# A nanobody against 4a-hydroxytetrahydrobiopterin dehydratase

The starting design is a 121-residue nanobody that lies with both its loops and its framework against 4a-hydroxytetrahydrobiopterin dehydratase from Candidatus Amesbacteria. Nothing here was measured: all structures and effects on binding are computed.

Target sequence: MVDDWKPEKGKLVRELILEDFDAAVKLVNRIAVIAGELDHHPDIRIYDYKKLRIELYSHKEKRVTEKDWELAQRIEELLQFNGGQVKA

Starting design: QVQLQESGGGLVQPGGSLRLSCAASGRTFNILLTSWFRQAPGKEREFVAVARRRDGKTFYADSVQGRFTVSRDDAKNTVYLQMNSLKPEDTAVYYCAIFIQYPGGRITSYWGQGTQVTVSA

Modelled complex:
Amino acid sequence: MVDDWKPEKGKLVRELILEDFDAAVKLVNRIAVIAGELDHHPDIRIYDYKKLRIELYSHKEKRVTEKDWELAQRIEELLQFNGGQVKA
Amino acid sequence: QVQLQESGGGLVQPGGSLRLSCAASGRTFNILLTSWFRQAPGKEREFVAVARRRDGKTFYADSVQGRFTVSRDDAKNTVYLQMNSLKPEDTAVYYCAIFIQYPGGRITSYWGQGTQVTVSA
Repeated sequence: MVDDWKPEKGKLVRELILEDFDAAVKLVNRIAVIAGELDHHPDIRIYDYKKLRIELYSHKEKRVTEKDWELAQRIEELLQFNGGQVKA
Repeated sequence: QVQLQESGGGLVQPGGSLRLSCAASGRTFNILLTSWFRQAPGKEREFVAVARRRDGKTFYADSVQGRFTVSRDDAKNTVYLQMNSLKPEDTAVYYCAIFIQYPGGRITSYWGQGTQVTVSA
């Protein structure tokens, strides 16, 4: 849900636990498509096998902007309709 | 179908205070987030503050932490931004936004038209 995104230390942050490493990689690839469409790219880390940390902020502005919240909304829509079901 | 109207902006001296209001009208289903953004000339609209409906937690941009407070009056369907210890760098047009969940799970955001805040000596 978009209200699971947390403003934190100048960034907008989402943590996810996926089914396995393959599911995490597939989600990252789908996020990359959205990021390309919006021309706004997140920082993404897969760690501990199946955990995914997504951090958004505007590198140009060096702060969280409306574009970061738009990307967060688009990612949450992806999570809701992803055929690979994601639980957070 | 939701309209937001900000008010309370104006000219204030450094160190002063202002309280912005954002009145919502129209039909809403499930408000997830209520937020404030601001835009200075030549810059993108930056995040200022957000209130999370489900638990009432609030979060702030680093630049306003400790000086700004977001609050709600549900009876009036209005969100407030209390701005204290204002600085010239707070000069901007301030916008409120809400994120609403509709039946079927779709999330949509609505934005107000903005109110000008000017902080100058």

Numbering runs sequentially along each chain, not by an antibody scheme. The binder's CDR loops cover the target's N-terminal stretch, Met1 to Pro7. Binder Leu33, Phe37, Phe47 and Phe99 gather around Trp69 on a target helix, while framework Glu44, Arg45 and Glu46 form salt bridges with target Lys67, Glu66 and Arg63. Each design is made from, and compared with, the best so far, called the incumbent.

## Leu32→Arg + Leu33→Gly + Phe99→Leu

Binder Leu32 touches target Met1 and Asp3, while Leu33 and Phe99 meet target Trp69. The swaps are predicted to weaken binding greatly. No reliable pose emerges, perhaps because two smaller side chains leave the tryptophan poorly covered.

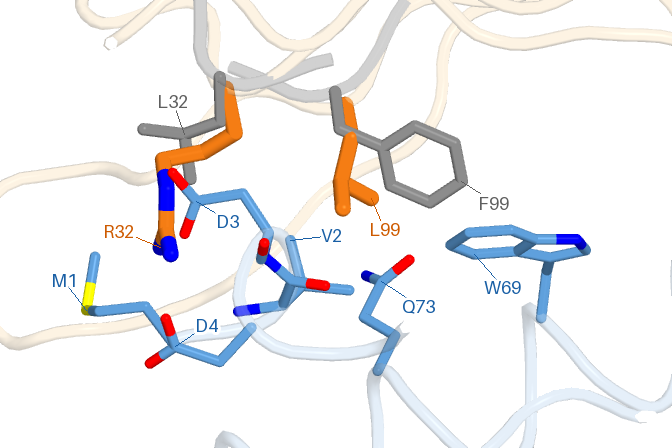
Leu32→Arg and Phe99→Leu overlaid on the earlier pose near target Asp3 and Trp69, with old side chains gray, new ones orange and target residues blue. Dashes in these pictures mark polar contacts in a single prediction; the discussion ignores those that don't recur across predictions.

## Leu32→His + Gly105→Gln + Arg106→Leu

Binder Leu32 rests on target Met1 and Asp3, Gly105 grazes target Gln80, and Arg106 has no steady partner. The predicted loss is large. The binder cannot be placed with confidence, so no contacts explain it.

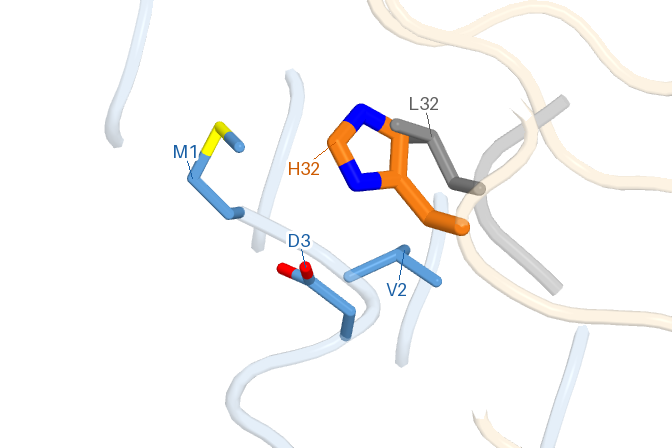
Leu32→His beside target Met1, Val2 and Asp3.

## Leu33→Tyr + Phe59→Trp + Gly104→Tyr

Binder Leu33 contacts target Val2, Asp3 and Trp69, Phe59 covers target Lys6 and Pro7, and Gly104 is free. This design is expected to hurt badly. It finds no dependable pose, and the larger rings may crowd the interface.

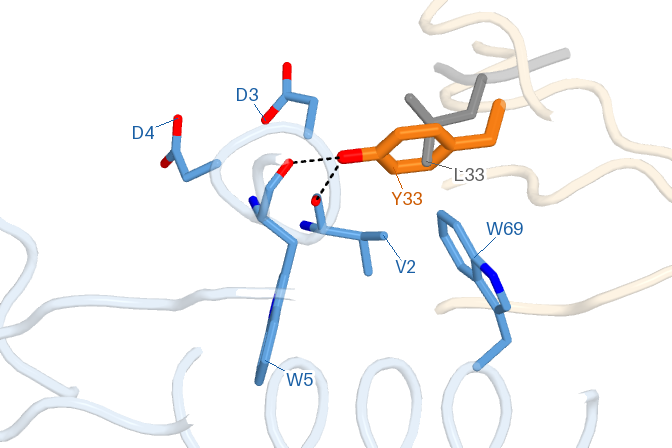
Leu33→Tyr among target Val2, Asp3 and Trp69.

## Phe59→Asp + Phe99→Ala + Gly104→Ala

Binder Phe59 lies against target Lys6 and Pro7, and Phe99 against target Trp69; Gly104 has no lasting contact. Affinity is expected to fall sharply. The pose is uncertain, plausibly because two aromatic packing surfaces vanish together.

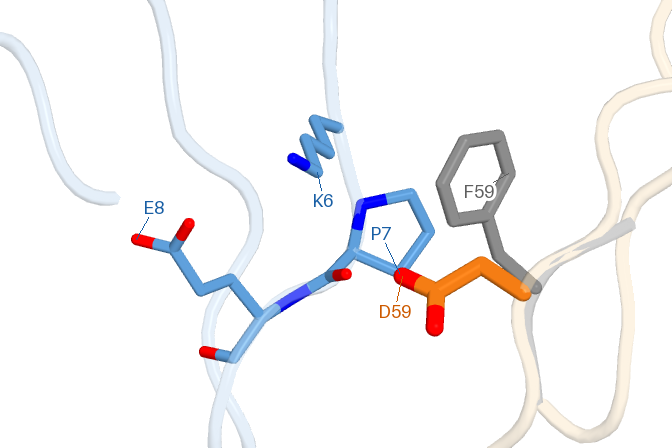
Phe59→Asp overlaid on the earlier pose near target Lys6, Pro7 and Glu8.

## Leu32→Arg + Thr34→Ser + Val50→Tyr

Binder Leu32 meets target Met1 and Asp3, Val50 meets target Pro7, and Thr34 has no steady partner. The swaps are predicted to strengthen binding, and all three enter the incumbent.

Arg32 lies along target Met1 to Asp3, bringing positive charge to an acidic stretch. Tyr50 hydrogen-bonds to the backbone of target Trp5 and touches target Pro7 and Trp69. Either could outweigh the contacts lost at binder Phe37 and Glu44.

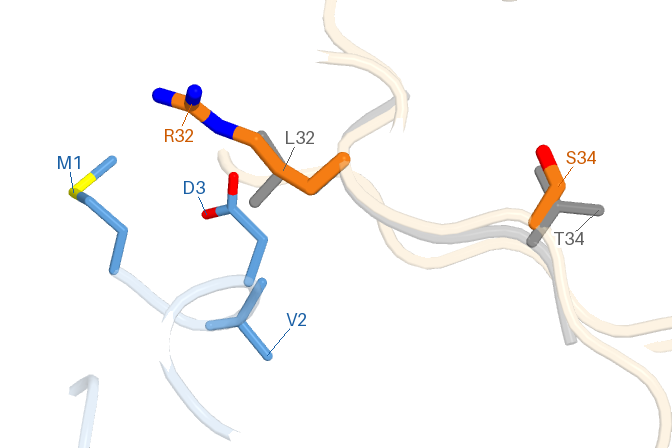
Leu32→Arg and Thr34→Ser with target Met1, Val2 and Asp3.

## Phe59→Tyr + Phe99→Tyr + Ser109→Gly

Binder Phe59 covers target Lys6 and Pro7, Phe99 touches target Trp69 and Gln73, and Ser109 brushes that glutamine. A large predicted loss follows, with no trustworthy pose. The added hydroxyls may be costly to bury, or glycine may loosen CDR3.

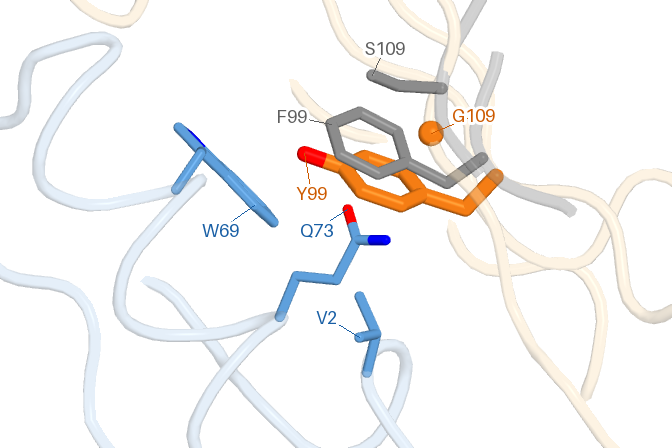
Phe99→Tyr and Ser109→Gly near target Val2, Trp69 and Gln73.

## Tyr50→Val + Arg52→Tyr + Arg53→Lys

Binder Tyr50 and Arg52 hydrogen-bond to the target backbone at Trp5 and Asp3 respectively, while Arg53 makes no steady contact. This design is expected to enhance affinity and becomes the incumbent.

Tyr52 takes over the bond to target Trp5 and lies against target Asp3 and Lys6, as the restored Val50 keeps target Pro7. Binder Phe37 and Glu44 regain packing, which suggests that this arrangement reaches the same backbone while seating the framework better.

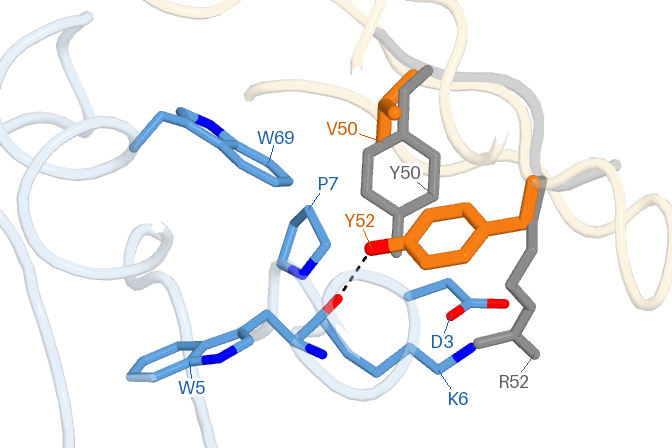
Arg52→Tyr and Tyr50→Val around target Asp3, Trp5, Lys6 and Pro7.

## Tyr52→Asn + Arg106→Phe

Binder Tyr52 engages target Asp3, Trp5 and Lys6, whereas Arg106 only skims target Glu77. The pair is predicted to weaken binding substantially.

Asn52 keeps the backbone bond and Phe106 reaches target Phe81, but the pose shifts and binder Arg32 loses its salt bridge to target Asp3. Binder Arg32 and Leu33 also release target Val2, so a looser hold on the N-terminus is a likely cause.

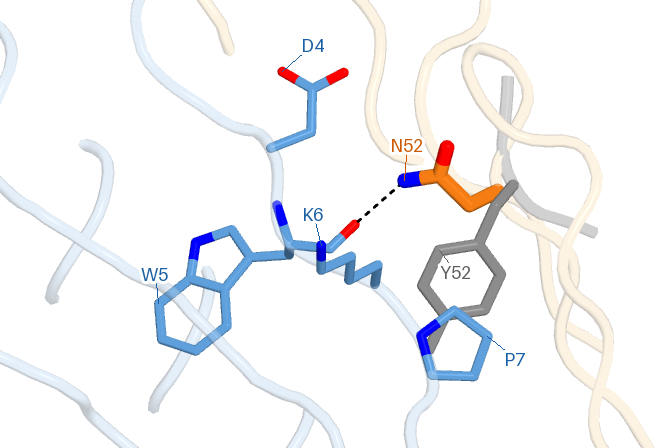
Tyr52→Asn near target Trp5 and Lys6, with the old binder overlaid on the new pose.

## Arg54→Ser + Gly105→Glu + Ser109→Tyr

Binder Arg54 forms salt bridges with target Asp3 and Asp4, while Gly105 and Ser109 graze the target helix. These swaps are expected to reduce affinity greatly.

Ser54 hydrogen-bonds to target Asp3 and Tyr109 meets target Gln73, but binder Gln101 loses contacts at the target's N-terminus. Giving up salt bridges while adding negative charge probably suits this acidic surface poorly.

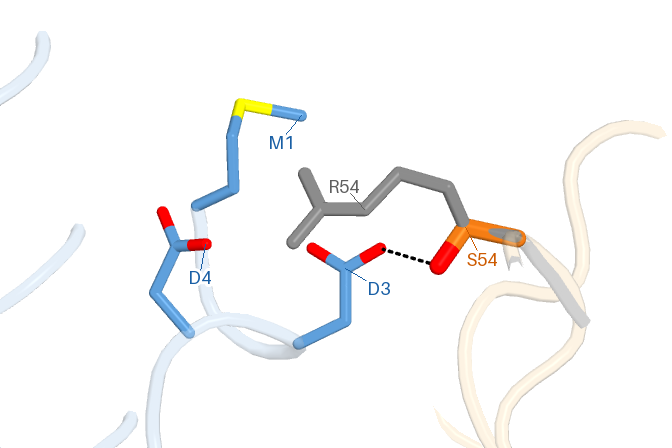
Arg54→Ser beside target Met1, Asp3 and Asp4.

## Arg54→Glu + Phe59→Met + Ile107→Val

Binder Arg54 pairs with target Asp3 and Asp4, Phe59 covers target Lys6 and Pro7, and Ile107 spans target Val2, Gln73, Glu76 and Glu77. The predicted loss is severe.

The binder adopts a different pose, with Val107 at target Trp5 and Trp69 and Glu54 near the like-charged target Glu66. Repulsion from the aspartates may help dislodge the original arrangement.

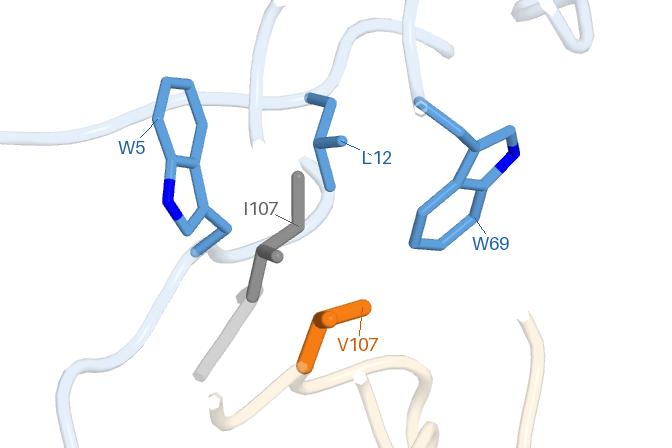
Ile107→Val near target Trp5, Leu12 and Trp69, with the old binder overlaid on the new pose.

## Leu33→Tyr + Tyr52→Asn + Arg54→Phe

Binder Leu33, Tyr52 and Arg54 all converge on target Asp3 and its neighbours. Replacing them is expected to hurt greatly. No convincing pose remains, possibly because packing and charge pairing are disturbed at once.

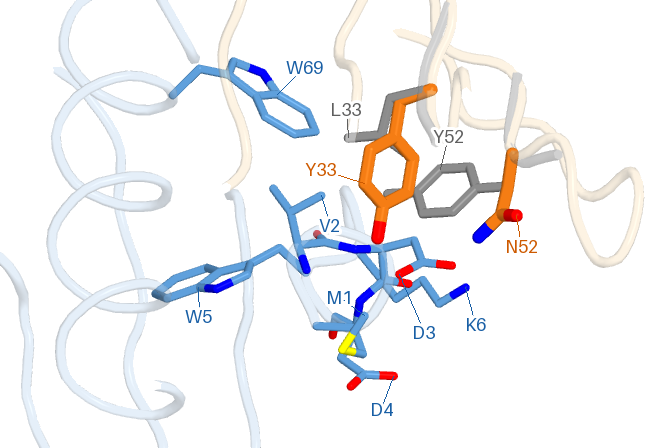
Leu33→Tyr and Tyr52→Asn overlaid on the earlier pose beside target Met1 to Lys6 and Trp69.

## Arg32→His + Arg106→Phe + Ser109→Asn

Binder Arg32 touches target Val2 and pairs with target Asp3; Arg106 and Ser109 brush the target helix. Predicted binding is essentially unchanged, and the incumbent stays. His32 keeps the valine contact without the salt bridge, and a hydrogen bond from Asn109 to target Gln73 may compensate.

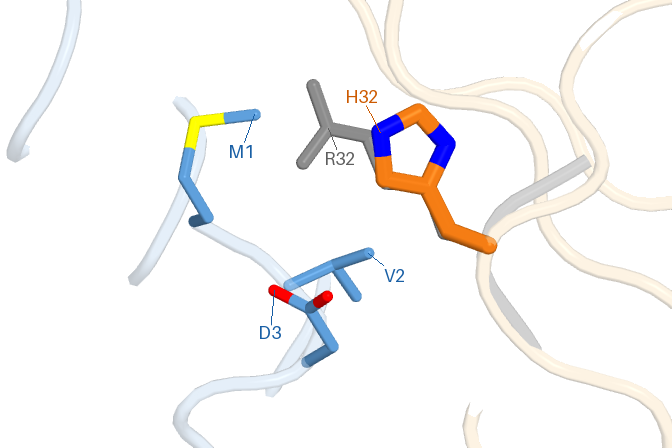
Arg32→His next to target Met1, Val2 and Asp3.

## Thr28→Ile + Tyr52→Arg

Binder Thr28 has no steady partner, while Tyr52 bonds to the backbone of target Trp5. The expected effect is neutral, so neither swap is kept. Arg52 bonds to the backbone of target Asp3 instead, suggesting that either long side chain can serve here.

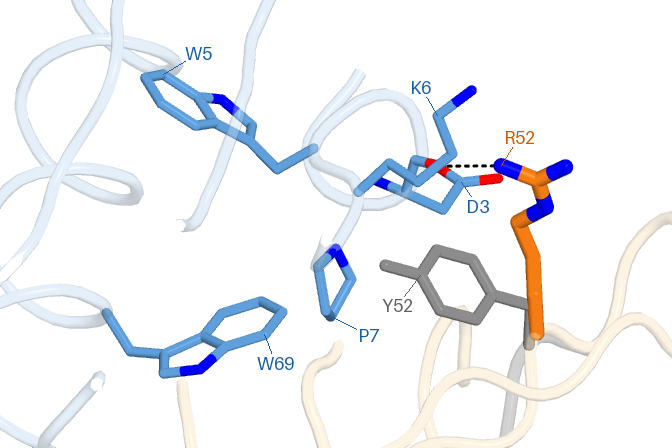
Tyr52→Arg near target Asp3, Trp5 and Lys6.

## Thr28→Ile + Arg32→Phe + Tyr52→Arg

The same two swaps now come with a third at binder Arg32, the partner of target Val2 and Asp3. Binding is predicted to weaken sharply, and the pose is unresolved. Phe32 is the only difference from the preceding design, so it accounts for the loss in this setting. Since leucine and histidine can occupy the site, a bulky nonpolar ring is a likelier problem than lost charge alone.

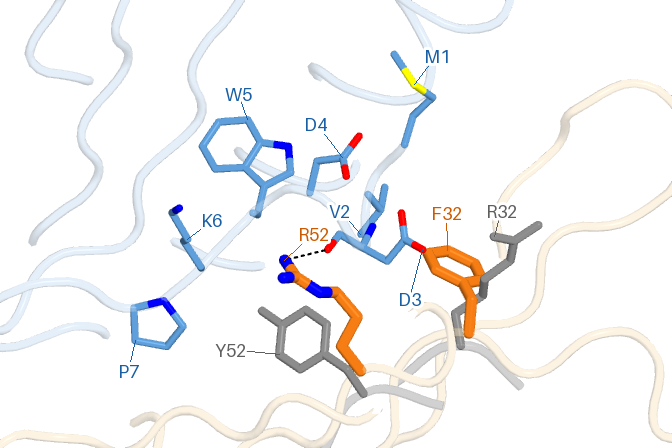
Tyr52→Arg and Arg32→Phe along target Met1 to Pro7.

## Gly104→Glu + Ser109→Ile

Binder Gly104 has no lasting contact, and Ser109 only just reaches target Gln73. The result is a predicted gain, and both swaps join the incumbent.

Ile109 sits against target Gln73, while Glu104 grazes target Phe81. Fuller packing on the glutamine is a plausible reason, although neither swap is tested alone.

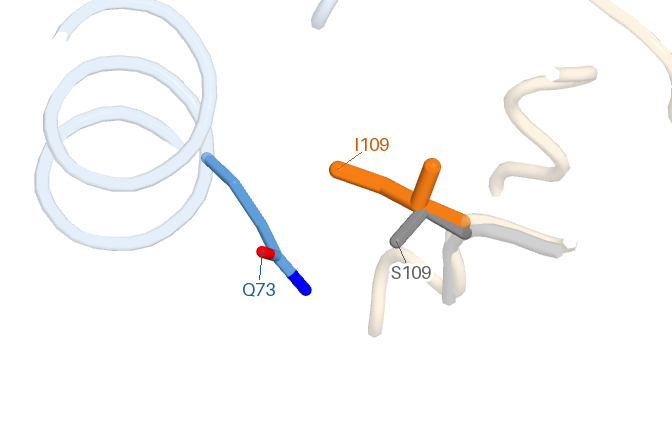
Ser109→Ile beside target Gln73.

## Val50→Ala + Asp55→Asn + Ile107→Met

Binder Val50 touches target Pro7, Asp55 skims target Lys6, and Ile107 nestles between target Val2 and the helix. The design is expected to reduce affinity markedly. It has no reliable pose, perhaps because the two branched side chains fit better than their replacements.

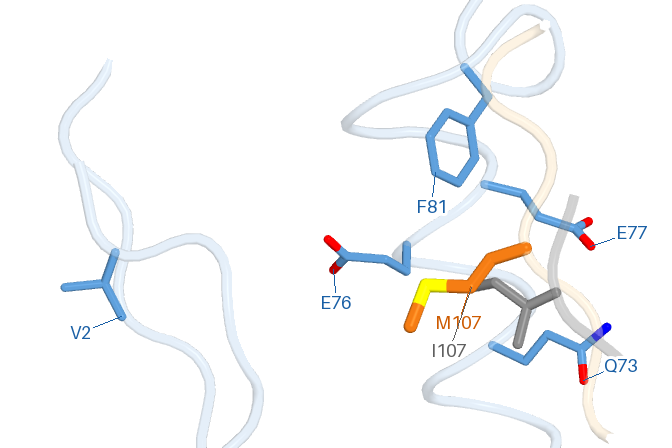
Ile107→Met among target Val2, Gln73, Glu76 and Glu77.

## Leu33→Phe + Phe59→Leu + Ile109→Arg

Binder Leu33 contacts target Val2, Asp3 and Trp69, Phe59 covers target Pro7, and Ile109 meets target Gln73. A large loss is predicted, with no credible placement. Reshaping three packing residues may spoil the fit, but their shares cannot be separated.

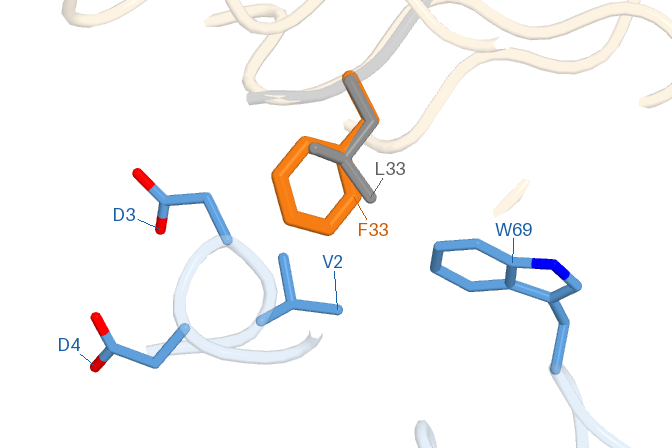
Leu33→Phe overlaid on the earlier pose near target Val2, Asp3 and Trp69.

## The resulting design

The best design carries Leu32→Arg + Thr34→Ser + Arg52→Tyr + Arg53→Lys + Gly104→Glu + Ser109→Ile. It is predicted to bind far better than the start, with a confidently modelled interface.

Final sequence: QVQLQESGGGLVQPGGSLRLSCAASGRTFNIRLSSWFRQAPGKEREFVAVAYKRDGKTFYADSVQGRFTVSRDDAKNTVYLQMNSLKPEDTAVYYCAIFIQYPEGRITIYWGQGTQVTVSA

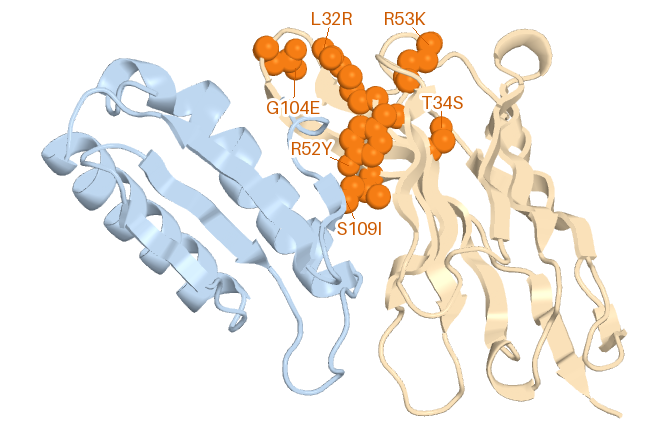
The final complex, with the target pale blue, the binder pale orange and side chains that differ from the start as orange spheres.

## What this target wants from a binder

The predictions favor a nonpolar core, with binder Leu33, Phe37, Phe47 and Phe99 around target Trp69, Val50 and Phe59 on target Pro7, and Ile107 and Ile109 along the helix. The framework salt bridges persist in the final design, though no swap tests them.

At the target's acidic N-terminus they favor arginine at binder position 54, arginine or possibly histidine at 32, and tyrosine or arginine at 52 to reach the target backbone. They argue against phenylalanine at 32 and asparagine at 52. Every design that alters binder position 33, 54, 59, 99 or 107 shows a large predicted loss, always alongside other swaps, so the safer choice is to preserve those side chains and seek extra packing at the rim.